# A nanobody against a Corynebacterium HMA domain

The target was an HMA domain-containing protein from Corynebacterium, possibly a single domain of a longer chain.

Target sequence: MQKTYTLHGTLNDFSRENLITQVSELPGMQGAELAQSEKASNEWTLEVTGELISDEWIEGTVESAGLVVNEDD

Starting nanobody: QVQLVESGGGLAKPGGSLRLSCVATGTFFSIIRAGWYRQAPGKDRELVAEIRSDGRTAYADSVKGRFTISRDDAKNAVYLQMSDLKSEDTAVYYCNIIALFTSPTTVRINHYWGQGTRVTVSS

Numbering is sequential along each chain and follows no antibody scheme. All structures and binding effects here were predicted by computation, not measured in a laboratory.

In the starting design, CDR3 ran alongside a target strand, with binder residues 105, 107, 109 and 111 pairing backbone to backbone with the target's Gln36, Leu34, Ala32 and Gln30. Binder Val107 and Ile109 rested against the neighbouring helix, and Arg33 in CDR1 formed a salt bridge with that helix's Glu25. Each variant was compared with its parent, the best design up to then.

## The CDR3 strand and its flanks

T105W replaced a threonine whose only contact was a backbone hydrogen bond with target Gln36. The variant was predicted to bind better and became the parent. Tryptophan kept that bond and lay against target Gln36 and Glu38, its broad ring probably covering surface that threonine could not reach.

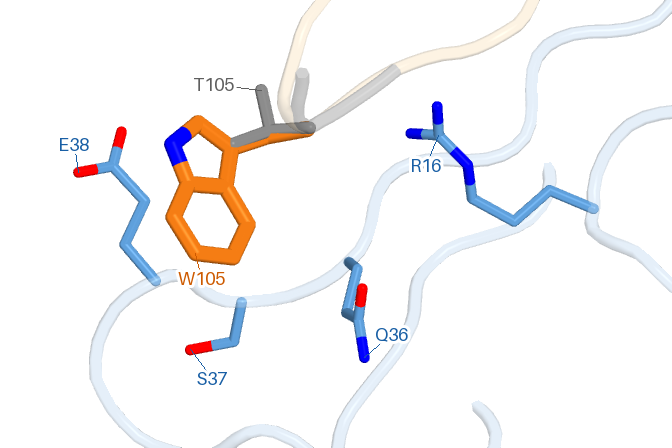
T105W near Gln36 and Glu38, with the old side chain gray, the new one orange and target residues blue. Only one of the repeated predictions is pictured each time, with dashes for its possible hydrogen bonds; the discussion ignores those that don't recur across predictions.

In F28G+S103Q+I109V, binder Phe28 had no stable contact, Ser103 hydrogen-bonded through its backbone to target Arg16, and Ile109 touched the helix at Ile20, Thr21 and Ser24. A predicted gain carried all three edits forward. Gly28 remained free, Gln103 kept the bond and Val109 gave up Thr21, none of which explains the improvement.

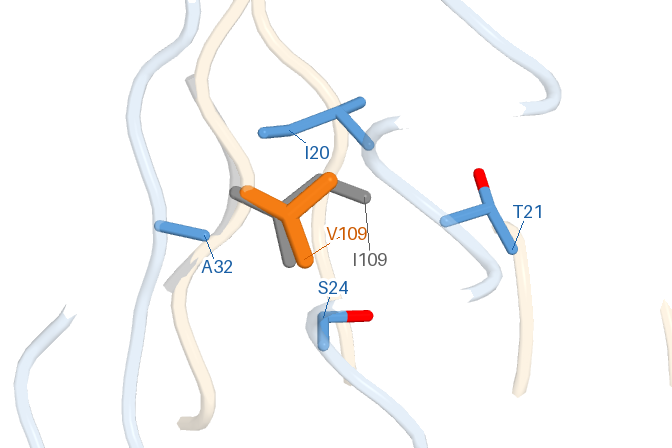
I109V beside target Ile20, Thr21, Ser24 and Ala32.

G28F+W105T+V109I+N110R restored the starting residues at noncontacting Gly28, at Trp105 on target Gln36 and Glu38, and at Val109 on the helix; Asn110 had only grazed target Gln30 and Gly31. It came out far behind in the prediction. Arg110 added no firm contact, while the tryptophan's packing and Gln103's bond to target Arg16 disappeared, plausibly contributing to the loss.

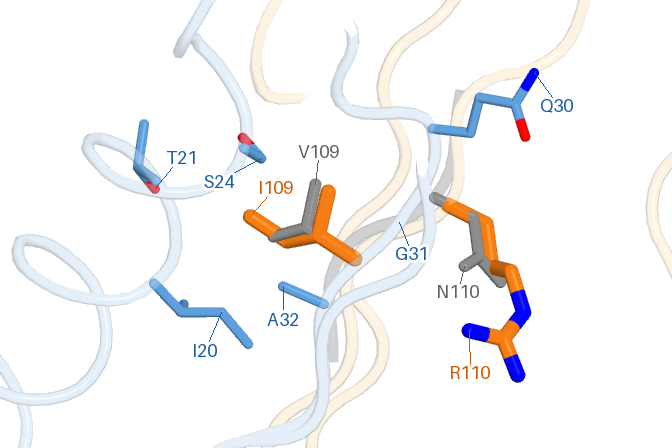
V109I and N110R near target Ile20, Thr21, Ser24, Gln30 and Gly31.

H111F removed a histidine that touched target Gln30 and hydrogen-bonded to the backbones of Ser24, Met29 and Gln30. Predicted binding was about the same, so the parent stayed. Phenylalanine nestled against those same residues, apparently trading hydrogen bonds for packing of similar worth.

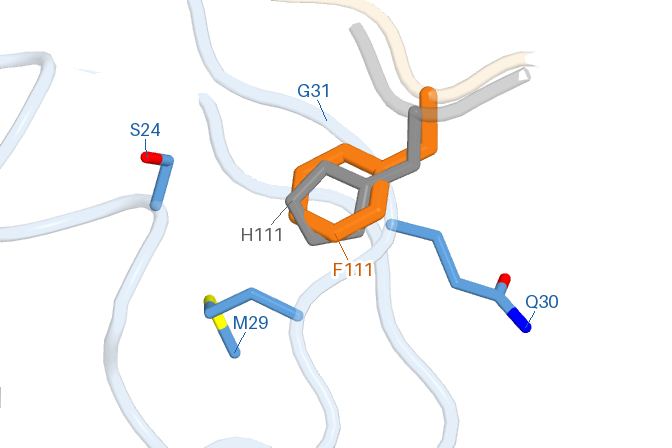
H111F among target Ser24, Met29 and Gln30.

I32Q+R33Y+T106H changed binder Ile32, which rested on target Thr21; Arg33, by then only brushing Glu25; and Thr106, which lay on Glu33. A large predicted loss followed. His106 hydrogen-bonded to target Glu33 and reached Ala35, but Gln32 scarcely met Thr21 and Tyr33 held no contact. A looser hold by CDR1 may have outweighed the additions.

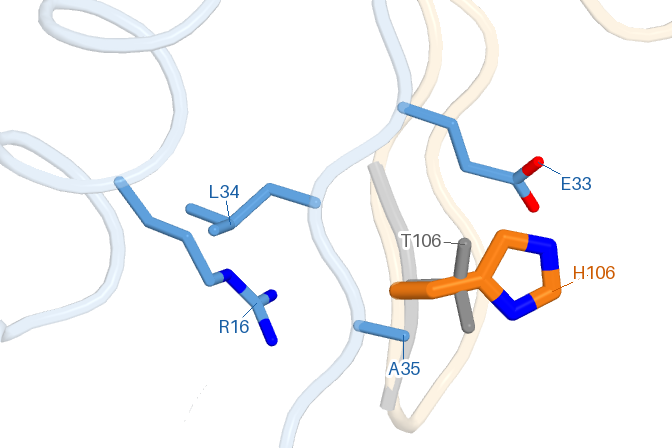
T106H beside target Glu33 and Ala35.

## CDR3 against the helix and strand

T102V altered a threonine at the fringe of target Arg16 and Glu17. The prediction hardly moved, and the edit was set aside. Valine, similar in shape, stayed just as peripheral, although binder Val107 lost touch with Glu17.

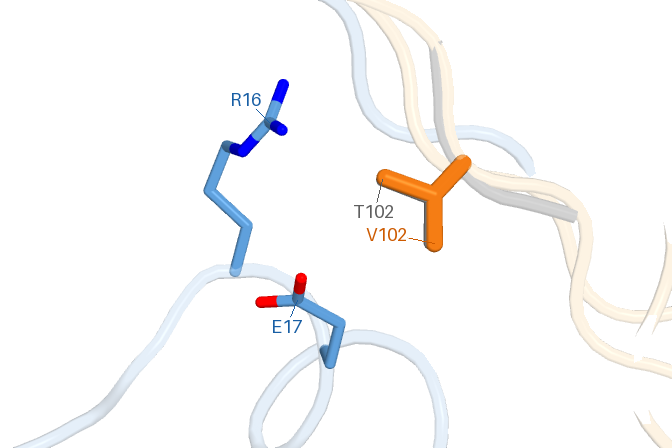
T102V near target Arg16 and Glu17.

W105D+V107S+V109I replaced the tryptophan on target Gln36 and Glu38, the valine seated among Arg16, Glu17, Ile20 and Leu34, and the valine on Ile20 and Ser24. It was predicted to bind far worse. Ile109 regained Thr21 and Ser107 hydrogen-bonded to Arg16, but side-chain packing on Gln36, Glu38, Glu17 and Leu34 vanished. Aspartate may also have been unwelcome near acidic Glu38.

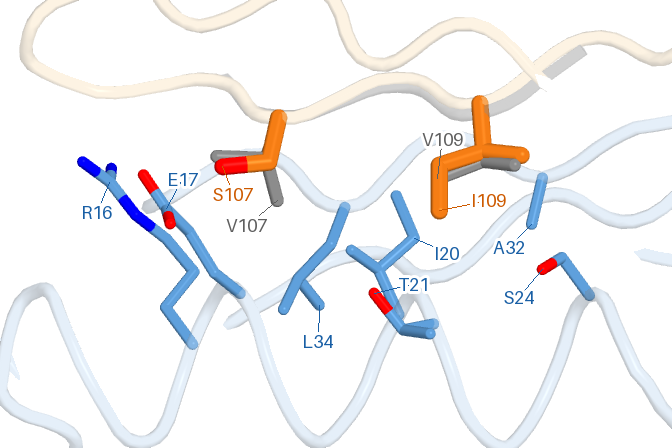
V107S and V109I facing target Arg16, Ile20, Thr21 and Leu34.

N110Q lengthened an asparagine that skimmed target Gln30 and Gly31. With predicted binding essentially unchanged, the parent was retained. Glutamine reached the backbone of Gln30, but such a hydrogen bond may do little more than replace one with water.

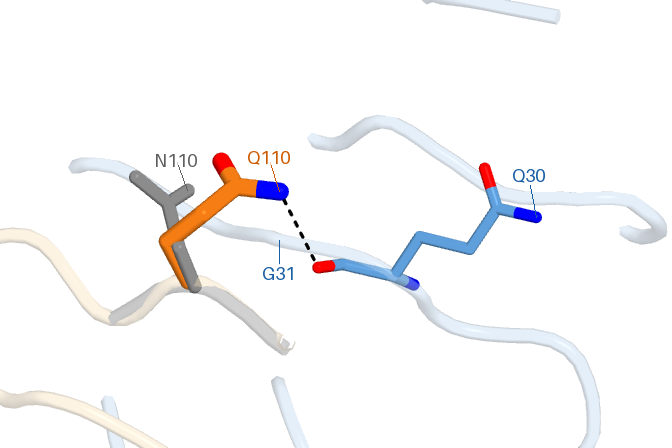
N110Q beside target Gln30 and Gly31.

V107S, this time alone, removed the valine packed among target Arg16, Glu17, Ile20 and Leu34. The result was a predicted loss. Serine kept the backbone pairing and hydrogen-bonded to Arg16 and Glu17, but the packing was gone. This spot between helix and strand seemed to value nonpolar bulk over polar bonds.

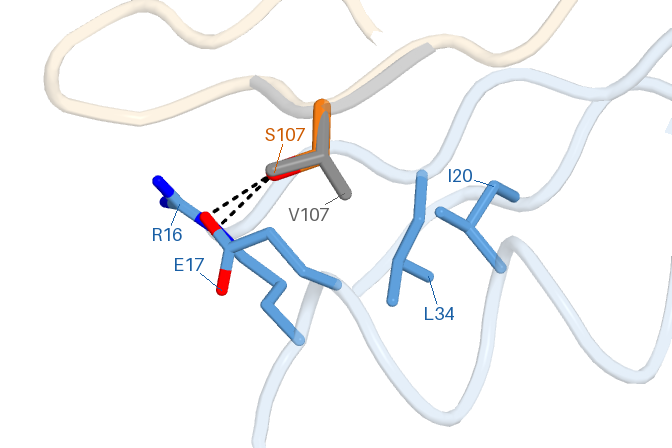
V107S among target Arg16, Glu17, Ile20 and Leu34.

R52S+V107K+V109I changed both helix-facing valines and CDR2's Arg52, which formed a salt bridge with target Glu25. The variant fell far behind in the prediction. Ser52 made no contact, Ile109 added Thr21, Lys107 lost the packing on Leu34, and the bonds from binder residues 103 and 104 to Arg16 broke. The missing salt bridge and a positive charge beside Arg16 were both plausible causes.

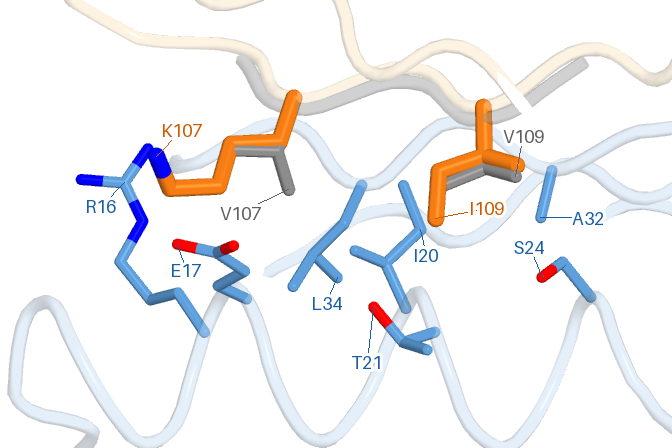
V107K and V109I near target Arg16, Glu17, Ile20 and Thr21.

## Along the length of CDR3

G28F+Q103T+W105T+H111F involved noncontacting Gly28, Gln103 bonded to target Arg16, Trp105 on Gln36 and Glu38, and His111 bonded around Gln30. It was predicted to bind worse. Phe28 stayed free and Phe111 packed much as it had alone, but Thr103 lost the Arg16 bond and Thr105 kept only its backbone pairing. Removing tryptophan probably mattered, given its earlier predicted benefit.

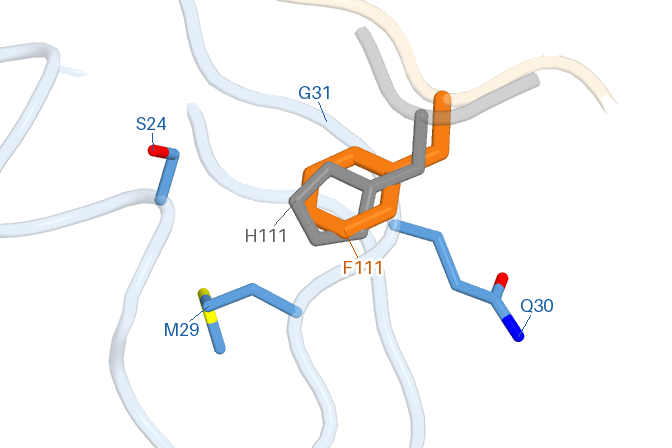
H111F against target Ser24, Met29 and Gln30.

T106I swapped a threonine lying on target Glu33. The variant drew level with the parent in the prediction and was not kept. Isoleucine also reached Ala35, perhaps too small an addition to matter alone.

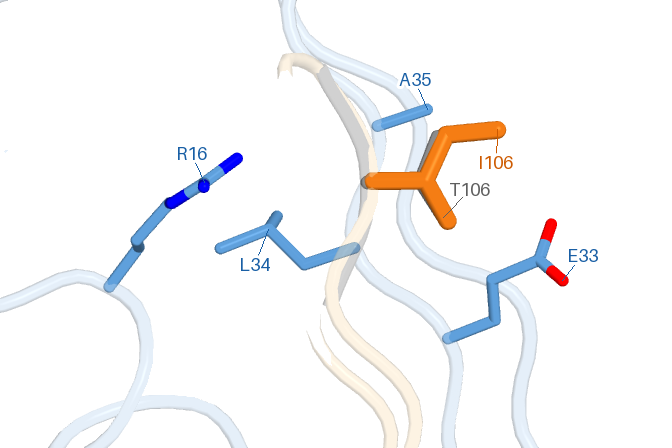
T106I over target Glu33 and Ala35.

I32A+L100R+V107R+R108H replaced binder Ile32 on target Thr21, Leu100 on Glu17, Val107 between helix and strand, and Arg108 on Glu33. The predicted loss was large. No reliable bound arrangement emerged, leaving new contacts unknown; disturbing so much nonpolar packing at once was a possible cause.

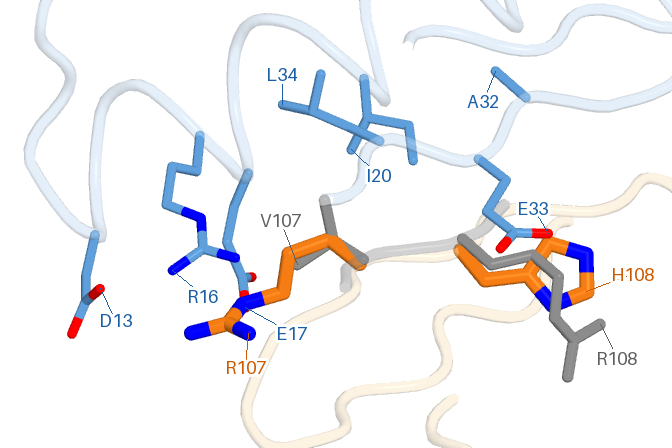
V107R and R108H near target Arg16, Ile20, Glu33 and Leu34.

R108S shortened the arginine resting on target Glu33. Predicted binding held steady, and the parent remained. Serine still touched Glu33, suggesting that the charge was dispensable; the starting design's salt bridge here was already absent in the parent.

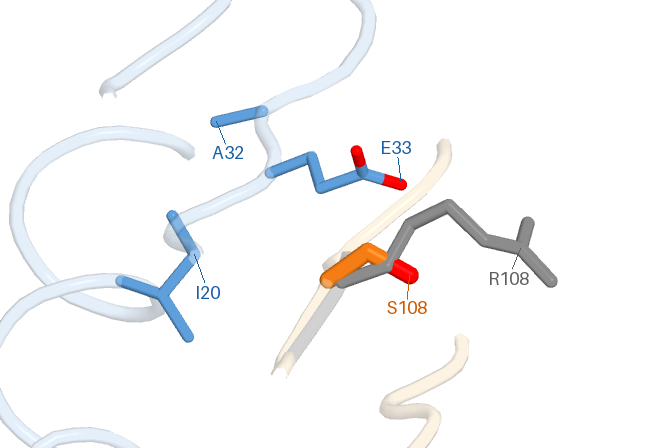
R108S beside target Glu33.

## The helix face and the surrounding loops

I32T+R33E+R52M+V109E altered binder Ile32 on target Thr21, both arginines near Glu25, and Val109 on Ile20 and Ser24. This variant was predicted to bind far worse, and the complex could not be modelled with confidence. Removing positive charges and adding negative ones probably suited a helix bearing Glu17 and Glu25 poorly.

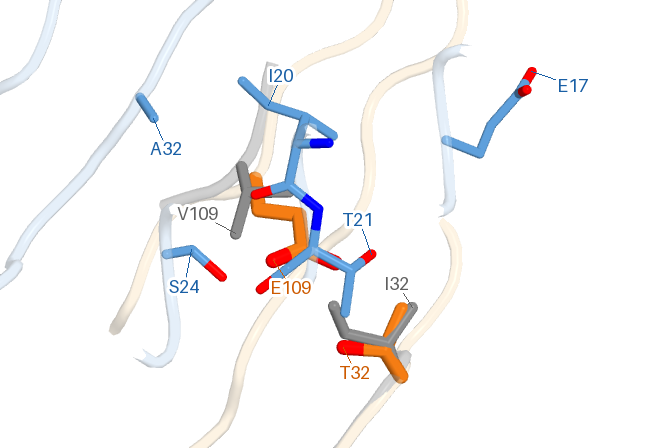
V109E and I32T, overlaid on the parent's pose, near target Ile20, Thr21 and Ser24.

I32S+R33N+V107R again changed binder Ile32 on target Thr21, Arg33 at the edge of Glu25, and Val107 between helix and strand. It finished far behind in the prediction. Ser32 and Asn33 hydrogen-bonded to Thr21 and Glu25, but Arg107 sat close to the like-charged target Arg16. The binder shifted, losing Arg52's salt bridge and its backbone bonds to Arg16, perhaps partly through that repulsion.

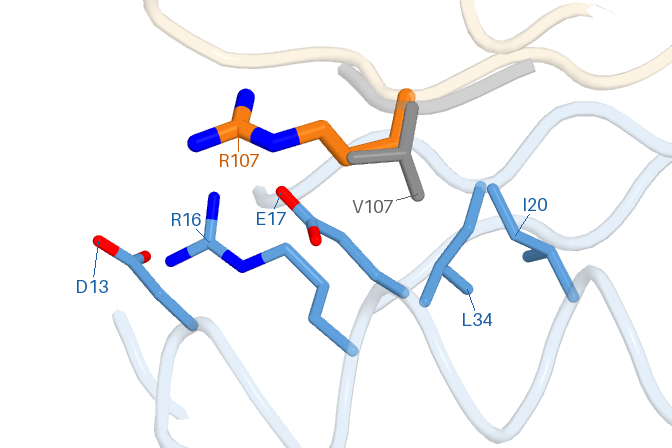
V107R near target Arg16, Ile20 and Leu34.

T102V+T106I+N110Q+H111F combined edits at Thr102 near target Arg16 and Glu17, Thr106 on Glu33, Asn110 near Gln30, and His111 bonded around Gln30. It came out ahead in the prediction and became the parent. Val102 packed against Glu17, Ile106 reached Ala35, Gln110 bonded to Gln30's backbone, and Phe111 covered Ser24, Met29 and Gln30. Binder Arg33 also gained hydrogen bonds to target Ser24, and Val109 settled onto Ala32. Each edit had been about neutral alone, so small benefits may have accumulated.

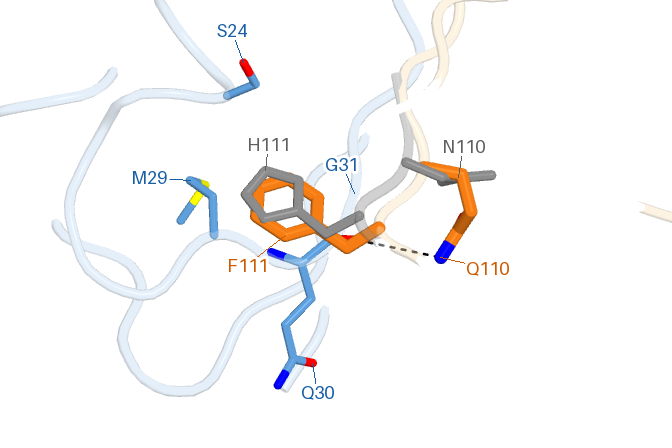
H111F and N110Q near target Ser24, Met29, Gln30 and Gly31.

R33K+I98V+V107E+R108T changed binder Arg33, bonded to target Ser24 and Glu25; Ile98, grazing Ser24; Val107, on Arg16, Ile20 and Leu34; and Arg108, on Glu33. A predicted loss left the parent in place. Glu107 formed a salt bridge with Arg16 and Thr108 hydrogen-bonded to Glu33. However, Lys33 scarcely reached Glu25, Val98 made no contact, and the Leu34 packing and backbone bonds to Arg16 were lost, probably outweighing those additions.

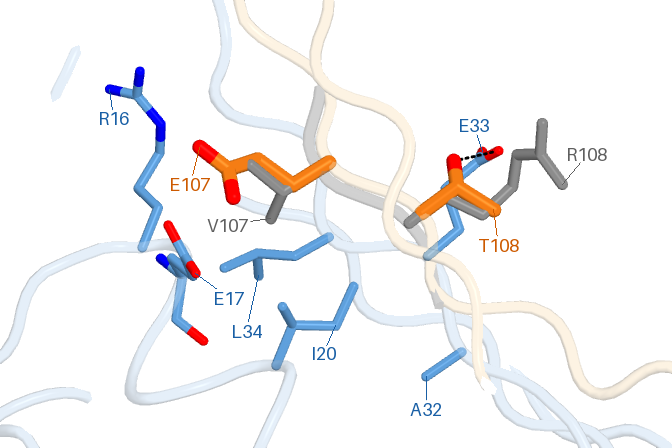
V107E and R108T near target Arg16, Ile20, Glu33 and Leu34.

## What the target wants

The best design carried F28G+T102V+S103Q+T105W+T106I+I109V+N110Q+H111F. It was predicted to bind far better than the start, with a confidently modelled interface.

Final nanobody: QVQLVESGGGLAKPGGSLRLSCVATGTGFSIIRAGWYRQAPGKDRELVAEIRSDGRTAYADSVKGRFTISRDDAKNAVYLQMSDLKSEDTAVYYCNIIALFVQPWIVRVQFYWGQGTRVTVSS

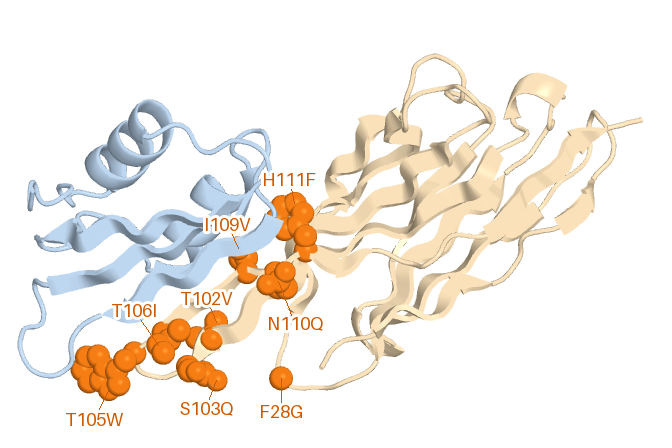
The final complex, with the target pale blue, the binder pale orange and side chains that differ from the start as orange spheres.

The predictions favored a CDR3 paired with the target strand from Gln30 to Gln36, its backbone also bonded to Arg16. The clearest side-chain preferences were tryptophan at binder position 105, covering target Gln36 and Glu38, and nonpolar valine at 107, against Ile20 and Leu34. Valine at 109, Ile32 on target Thr21, and binder Arg33 and Arg52 facing Glu25 looked worth keeping, though they were only changed in groups. Val102, Ile106, Gln110 and Phe111 were favored as a set, while position 108 tolerated serine.

The predictions argued against shrinking residue 105, stripping positive charge from around target Glu25, or making residue 107 polar or charged. Every variant that replaced Val107 fared worse in the prediction, even when the replacement formed a hydrogen bond or salt bridge.